The target is an aldolase from Alphaproteobacteria.

Target sequence: MSFDDRKKASEKKFEMDQQSMFKIEARASKLIGAWAAEKMGLEGDAIAEYAKEVVVANLDEPGYDDVKRKLMGDFSEYEVSVSEHEIDHMIIKFVEMATEQVLQDTKG

Starting nanobody, numbered sequentially along the chain: QVQLVESGGGLVQAGGSLRLSCAASGFIFDADVLAWYRQAPGKEREWVAAIILKTGKTKYADSVKGRFTISRDNAKNTVYLQMNSLKPEDTAVYYCYVFSDDPYWGQGTQVTVSA

Modelled complex:
Amino acid sequence: MSFDDRKKASEKKFEMDQQSMFKIEARASKLIGAWAAEKMGLEGDAIAEYAKEVVVANLDEPGYDDVKRKLMGDFSEYEVSVSEHEIDHMIIKFVEMATEQVLQDTKG
Amino acid sequence: QVQLVESGGGLVQAGGSLRLSCAASGFIFDADVLAWYRQAPGKEREWVAAIILKTGKTKYADSVKGRFTISRDNAKNTVYLQMNSLKPEDTAVYYCYVFSDDPYWGQGTQVTVSA
Repeated sequence: MSFDDRKKASEKKFEMDQQSMFKIEARASKLIGAWAAEKMGLEGDAIAEYAKEVVVANLDEPGYDDVKRKLMGDFSEYEVSVSEHEIDHMIIKFVEMATEQVLQDTKG
Repeated sequence: QVQLVESGGGLVQAGGSLRLSCAASGFIFDADVLAWYRQAPGKEREWVAAIILKTGKTKYADSVKGRFTISRDNAKNTVYLQMNSLKPEDTAVYYCYVFSDDPYWGQGTQVTVSA
């Protein structure tokens, strides 16, 4: 394997790791959003549209603090009885689910 | 099969403007979120702006707020990034990205802002 081939392999691995993180965060945000939309009683197309808003909320910074803040605000507005602890739990659950789904897709 | 083609990049002096386009071929433009990302040499790809294609709702990274505007033309299946008051720090390859079940990156368009 030439020096150039090793450089290309290292760059590809780095790019795949970054792409996986993007996909995990996007997938998790969609899953979280769909769950939250159903808790708020949204129906039909509104579920998918809310999930897209959660994806957008998560773009600015790594992690899920912006998503959590959005959910707490929206649940308060819709008078949804879901605790902060339950929101934390569900975020962890959906991140784990999204991670599994993305890694399966990446391996092919 | 969806393809994303970026265009409109080039060389511009600081303070100038460029308008980037992301044209989608193949499928339906109104279903998802489209975002612009950029990557400078030796740096990680960073998010710039996003739009929900169905509603037109937008969000921007703090570093570009007030200078960049993302917009859409659903009839042309195209999203634009209007970049004003460009700074050398904006030099990067700009990529569009669609958040879907089978996500796509474009090939990128180079933007170079000279001092």

All structures and effects described here come from computational prediction, not measurement, and real binding may differ.

## Variant 1: S100N

Binder S100, in CDR3, only grazes target K30. Changing it to asparagine leaves predicted binding essentially unchanged. N100 is just as marginal a contact, and new packing of binder Y97 and F99 against target F22 brings no evident benefit. The starting design remains the current lead.

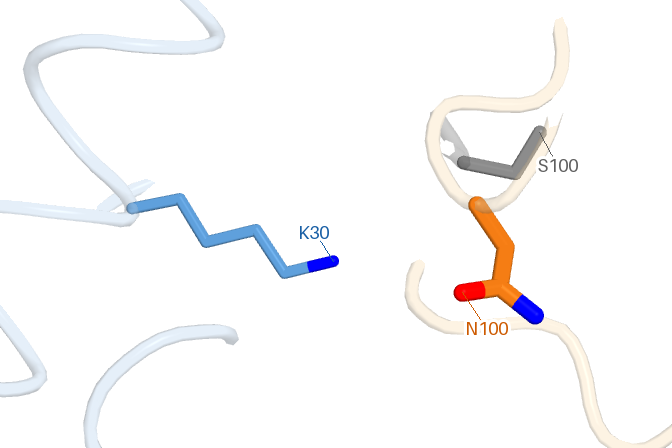
S100N near target K30, with the old side chain in gray, the new one in orange and target residues in blue. These views use one predicted model apiece and draw its polar contacts as dashes; a bond that most other predictions lack is treated as absent in the text.

## Variant 2: K54H

In CDR2, binder K54 forms a salt bridge with target D45 and lies against E49. Histidine here is predicted to weaken binding, and the change is dropped. H54 hydrogen-bonds to E49 but loses the salt bridge, although binder D101 gains one with target K30. A shorter, mostly neutral side chain probably suits this acidic patch less well.

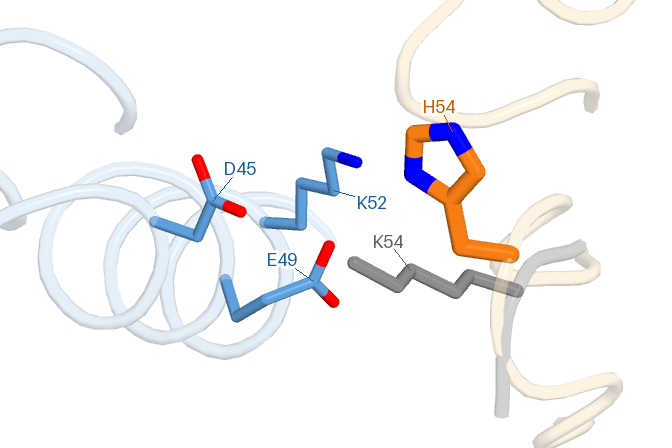
K54H with target D45, E49 and K52.

## Variant 3: T55S

The neighboring binder residue, T55, makes only slight contact with target E49. Serine is predicted to strengthen binding, and this variant becomes the current lead. S55 hydrogen-bonds to E49, while binder Y97 gains contact with target F22. Removing the methyl group may let the hydroxyl turn toward the carboxylate.

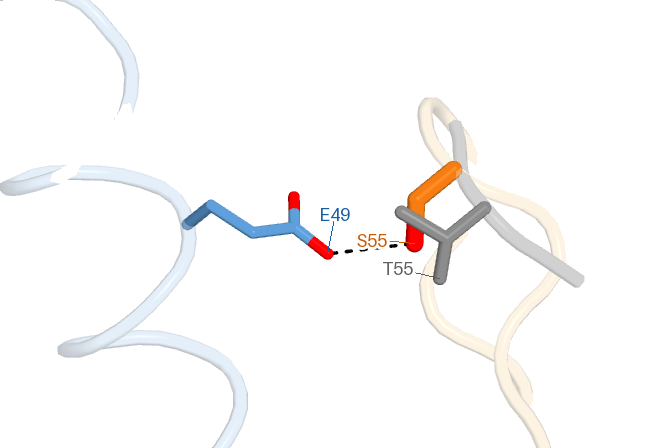
T55S beside target E49.

## Variant 4: A50P

Binder A50, at the start of CDR2, rests against target V56. Proline is predicted to diminish binding sharply and is not kept. P50 touches both V56 and L59 of the target, so lost contact does not explain the result. More likely, proline distorts the strand supporting the loop, since it restricts the backbone and lacks an amide hydrogen.

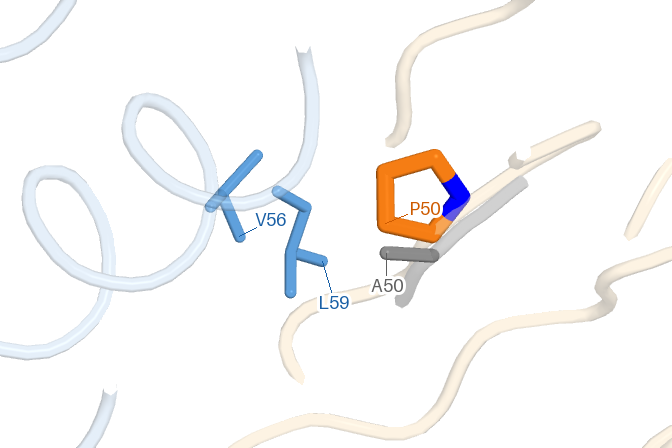
A50P with target V56 and L59.

## Variant 5: K54R

In the current lead, binder K54 only brushes target D45 and K52. Arginine makes no appreciable difference to predicted binding, so lysine stays. R54 retains just a faint contact with K52. Together with the histidine result, this suggests that positive charge near the acidic patch matters more than a particular contact.

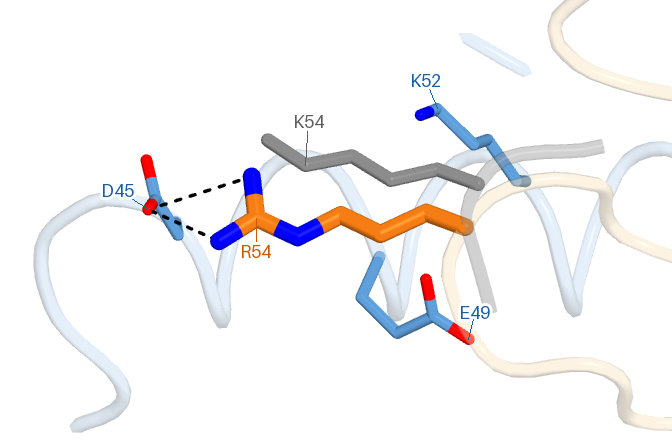
K54R with target D45, E49 and K52.

## Variant 6: P103V

Binder P103, in CDR3, sits against target K23. Valine is predicted to boost binding greatly, and the change is carried forward. V103 packs against both F22 and K23 of the target, and its branched side chain and freer backbone may seat the loop better on this helix.

The rest of the interface also shifts. Binder V33 reaches target V55, binder I52 reaches target E49, and binder Y37 hydrogen-bonds to the backbone of target L59. Binder Y97 and F99 lose contact with target F22 and L59, respectively.

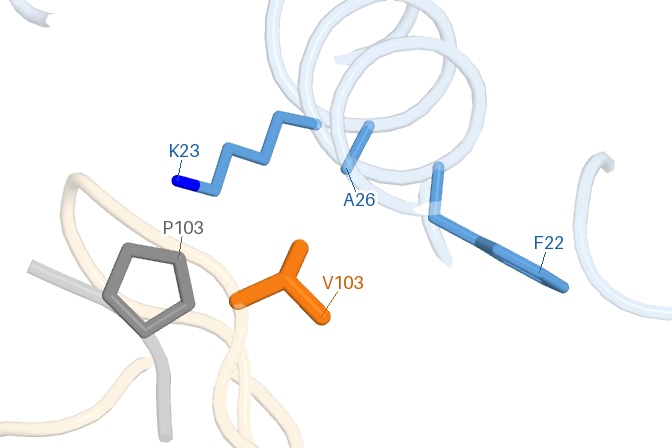
P103V with target F22, K23 and A26.

## Variant 7: Y97G

Binder Y97, at the base of CDR3, now lies against target L59. With glycine in its place, predicted binding holds steady, and the current lead is retained. G97 makes no lasting contact, but binder F99 shifts from target A26, R27 and K30 to F22 and L59, and binder D101 pairs with K30. This rearrangement may compensate for the missing ring.

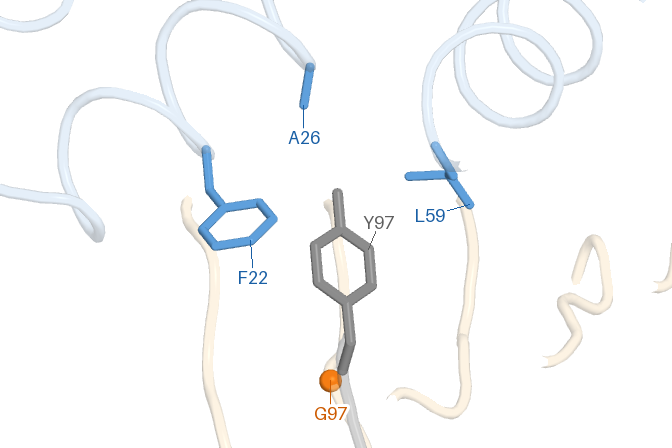
Y97G with target F22, A26 and L59.

## Variant 8: A35Y

Binder A35, at the end of CDR1, is just within reach of target L59. Tyrosine is predicted to diminish binding and is set aside. Y35 packs against target F22 and L59, and new contacts appear elsewhere, including a salt bridge from binder K59 to target D60. However, binder V33, Y37 and A50 lose their links to target V55, L59 and V56, respectively. The large ring probably pushes these surfaces apart.

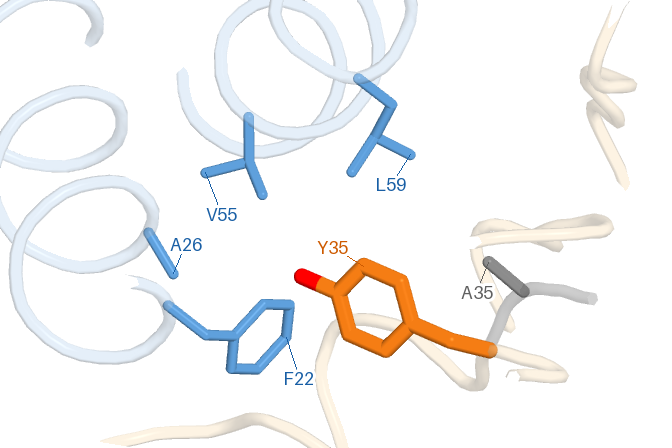
A35Y with target F22, A26, V55 and L59.

## Variant 9: I52F and F99L

Binder I52, in CDR2, packs along target E49, K52, E53 and V56, while binder F99 covers target A26, R27, K30 and V55. Changing them to phenylalanine and leucine, respectively, is predicted to weaken binding severely, and neither change is kept. No reliable bound arrangement emerges. Added bulk at 52 or loss of the ring at 99 could spoil a close fit, but their effects cannot be separated.

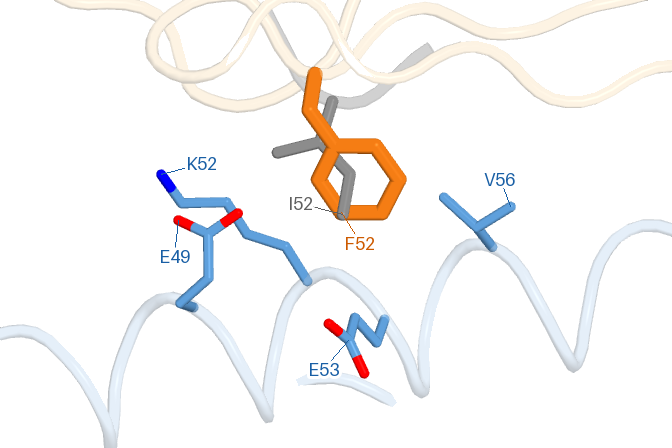
I52F with target E49, K52, E53 and V56.

## Variant 10: S100G

Binder S100 still sits at the edge of contact with target K30. Glycine has little effect on predicted binding, so serine remains. G100 has no persistent contact with the target. As with asparagine, the result suggests that this side chain contributes little.

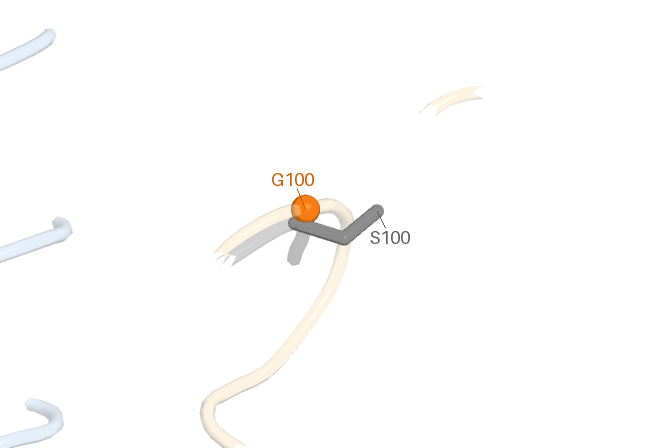
S100G, with no target residue close enough to be drawn.

## Variant 11: K57G and D102P

Binder K57, in CDR2, forms a salt bridge with target E53, and binder D102, in CDR3, forms one with target K23. The glycine and proline pair is predicted to diminish binding substantially and is discarded. Neither new residue holds a contact. Binder Y37 also loses its bond to target L59, and binder I52 and S55 let go of target E49, although binder Y97 and F99 gain contacts. Losing the charge pairs is a plausible cause, as is altered loop shape, and neither change can be singled out.

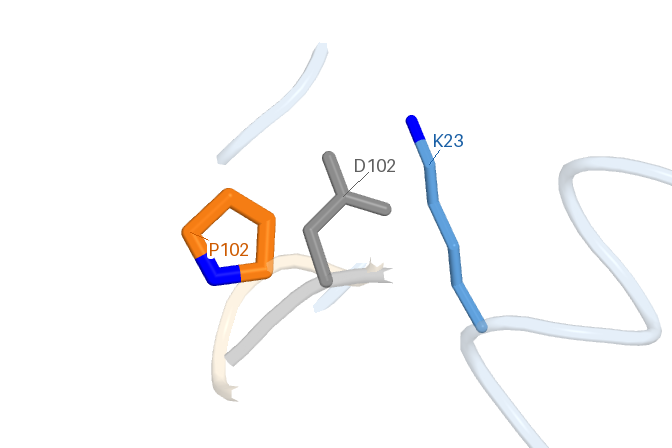
D102P beside target K23.

## Variant 12: D32R

In CDR1, binder D32 forms salt bridges with target K30 and K52. Arginine is predicted to weaken binding markedly, so the current lead stands. R32 still lies against K52, but the salt bridges disappear, as do contacts from binder V33 to target V55 and from binder I52 and S55 to target E49. Placing a positive charge between the lysines probably repels them and unsettles neighboring contacts.

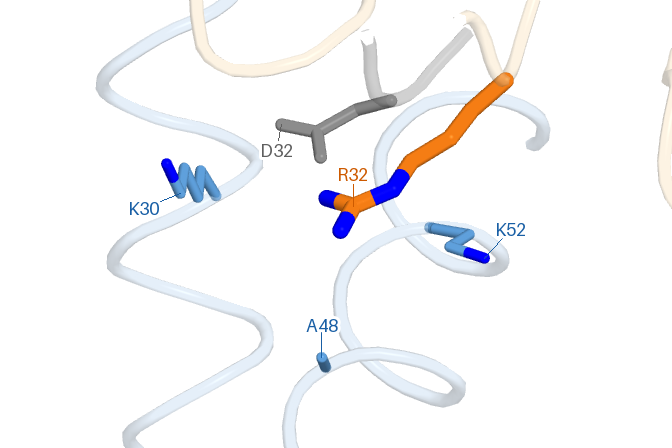
D32R with target K30, A48 and K52.

## Variant 13: D101N and V103I

Binder D101 makes a backbone hydrogen bond with target R27, and binder V103 packs against target F22 and K23. With asparagine at 101 and isoleucine at 103, predicted binding is about level, and the pair is not adopted. Both new residues preserve those contacts, while binder D102 gains a salt bridge with R27 and loses its packing on K23. The changes are probably tolerated because a backbone bond needs no particular side chain and isoleucine resembles valine.

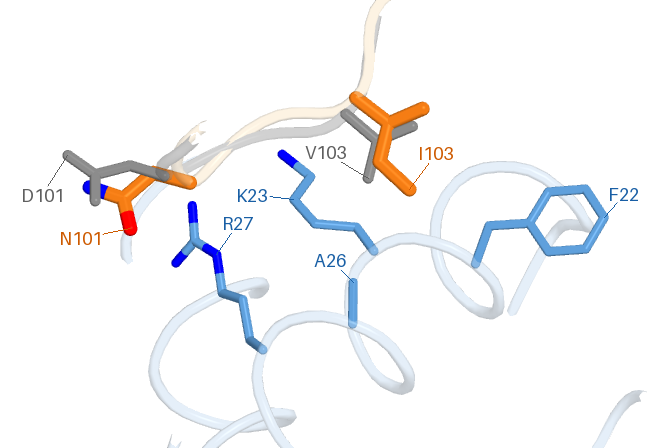
D101N and V103I with target F22, K23, A26 and R27.

## Variant 14: V33T

Binder V33, in CDR1, nestles against target V55 and V56. Threonine is predicted to diminish binding, and valine is retained. T33 only skims target K52 and V56, and the contacts of binder Y97 and F99 rearrange. Because threonine and valine have nearly the same shape, the likely cost is a polar hydroxyl facing a hydrophobic surface.

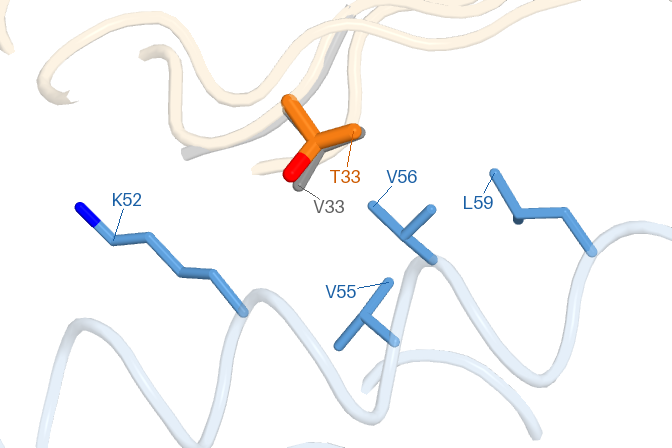
V33T with target K52, V55, V56 and L59.

## Variant 15: A50L and S55Y

Binder A50 contacts target V56, and binder S55 hydrogen-bonds to target E49. Enlarging them to leucine and tyrosine, respectively, is predicted to weaken binding drastically, and both changes are dropped. The complex can no longer be modelled with confidence. Crowding is a reasonable inference, though it could arise at either position or both.

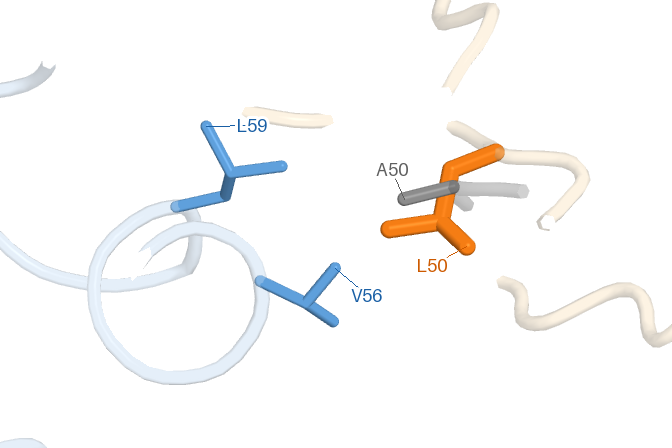
A50L with target V56 and L59.

## Variant 16: A31E and D32L

Binder A31, in CDR1, has no stable contact in the current lead, while binder D32 pairs with target K30 and K52. Glutamate at 31 with leucine at 32 is predicted to boost binding, and this variant becomes the current lead.

E31 lightly touches K52 and L32 makes no lasting contact, so direct interactions do not explain the gain. Elsewhere, binder V33 meets target K52, binder K54 meets target E49, and binder S100 forms a backbone hydrogen bond with K30. Binder I52 and S55 lose E49, and binder K57 packs less against target E53. The salt bridges at 32 appear dispensable in this pairing, perhaps because E31 keeps a negative charge nearby, but neither change can be credited alone.

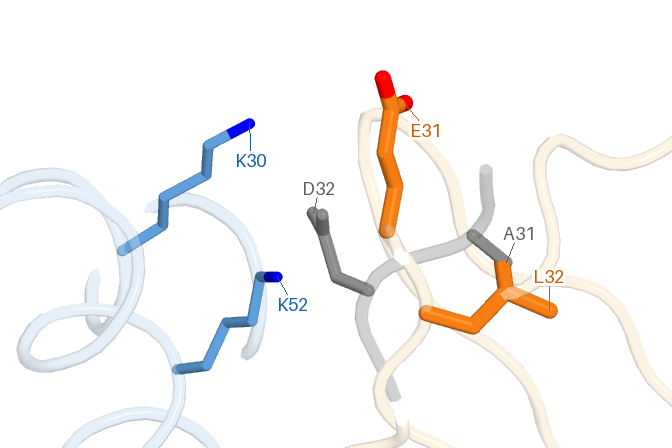
A31E and D32L with target K30 and K52.

## The final design

Variant 16 is the best design overall. It carries A31E, D32L, T55S and P103V, has a confidently modelled interface, and is predicted to bind much more strongly than the starting nanobody.

Final sequence: QVQLVESGGGLVQAGGSLRLSCAASGFIFDELVLAWYRQAPGKEREWVAAIILKSGKTKYADSVKGRFTISRDNAKNTVYLQMNSLKPEDTAVYYCYVFSDDVYWGQGTQVTVSA

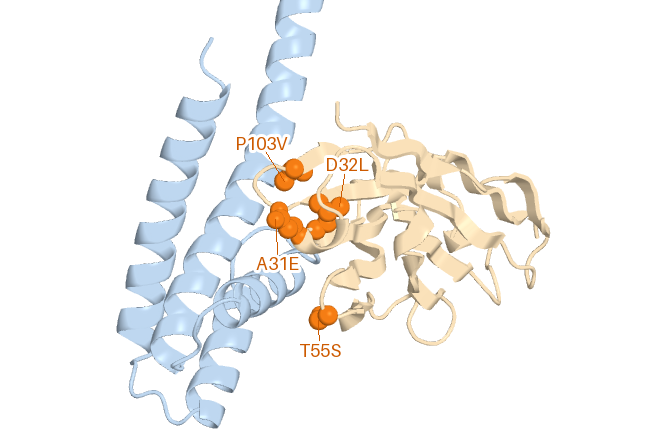
The final complex, with the target in pale blue, the binder in pale orange and side chains that differ from the start as orange spheres.

## What the predictions favor

The predictions favor closely fitted hydrophobic side chains over target F22, A26, V55, V56 and L59. Binder V33, A50, I52 and F99 supply much of this packing, supported by framework Y37, W47 and W105. Position 33 does best with a nonpolar residue, and positions 35 and 50 with alanine. At 103, beside target K23, a branched aliphatic residue is strongly preferred to proline.

Around this core, the favored charges complement the target. Binder K54 and K57 face target D45, E49 and E53, while binder D101 and D102 face target K23, R27 and K30, although the charge at 101 appears optional. Serine is preferred at binder position 55, even though its hydrogen bond is absent from the final model. The side chains at binder positions 97 and 100 tolerate the changes tried.

The predictions disfavor positive charge at binder position 32, a hydroxyl at 33, a large ring at 35, proline at 50 and histidine at 54. The pairs I52F with F99L, K57G with D102P, and A50L with S55Y are also best avoided, although the responsible change in each is unresolved.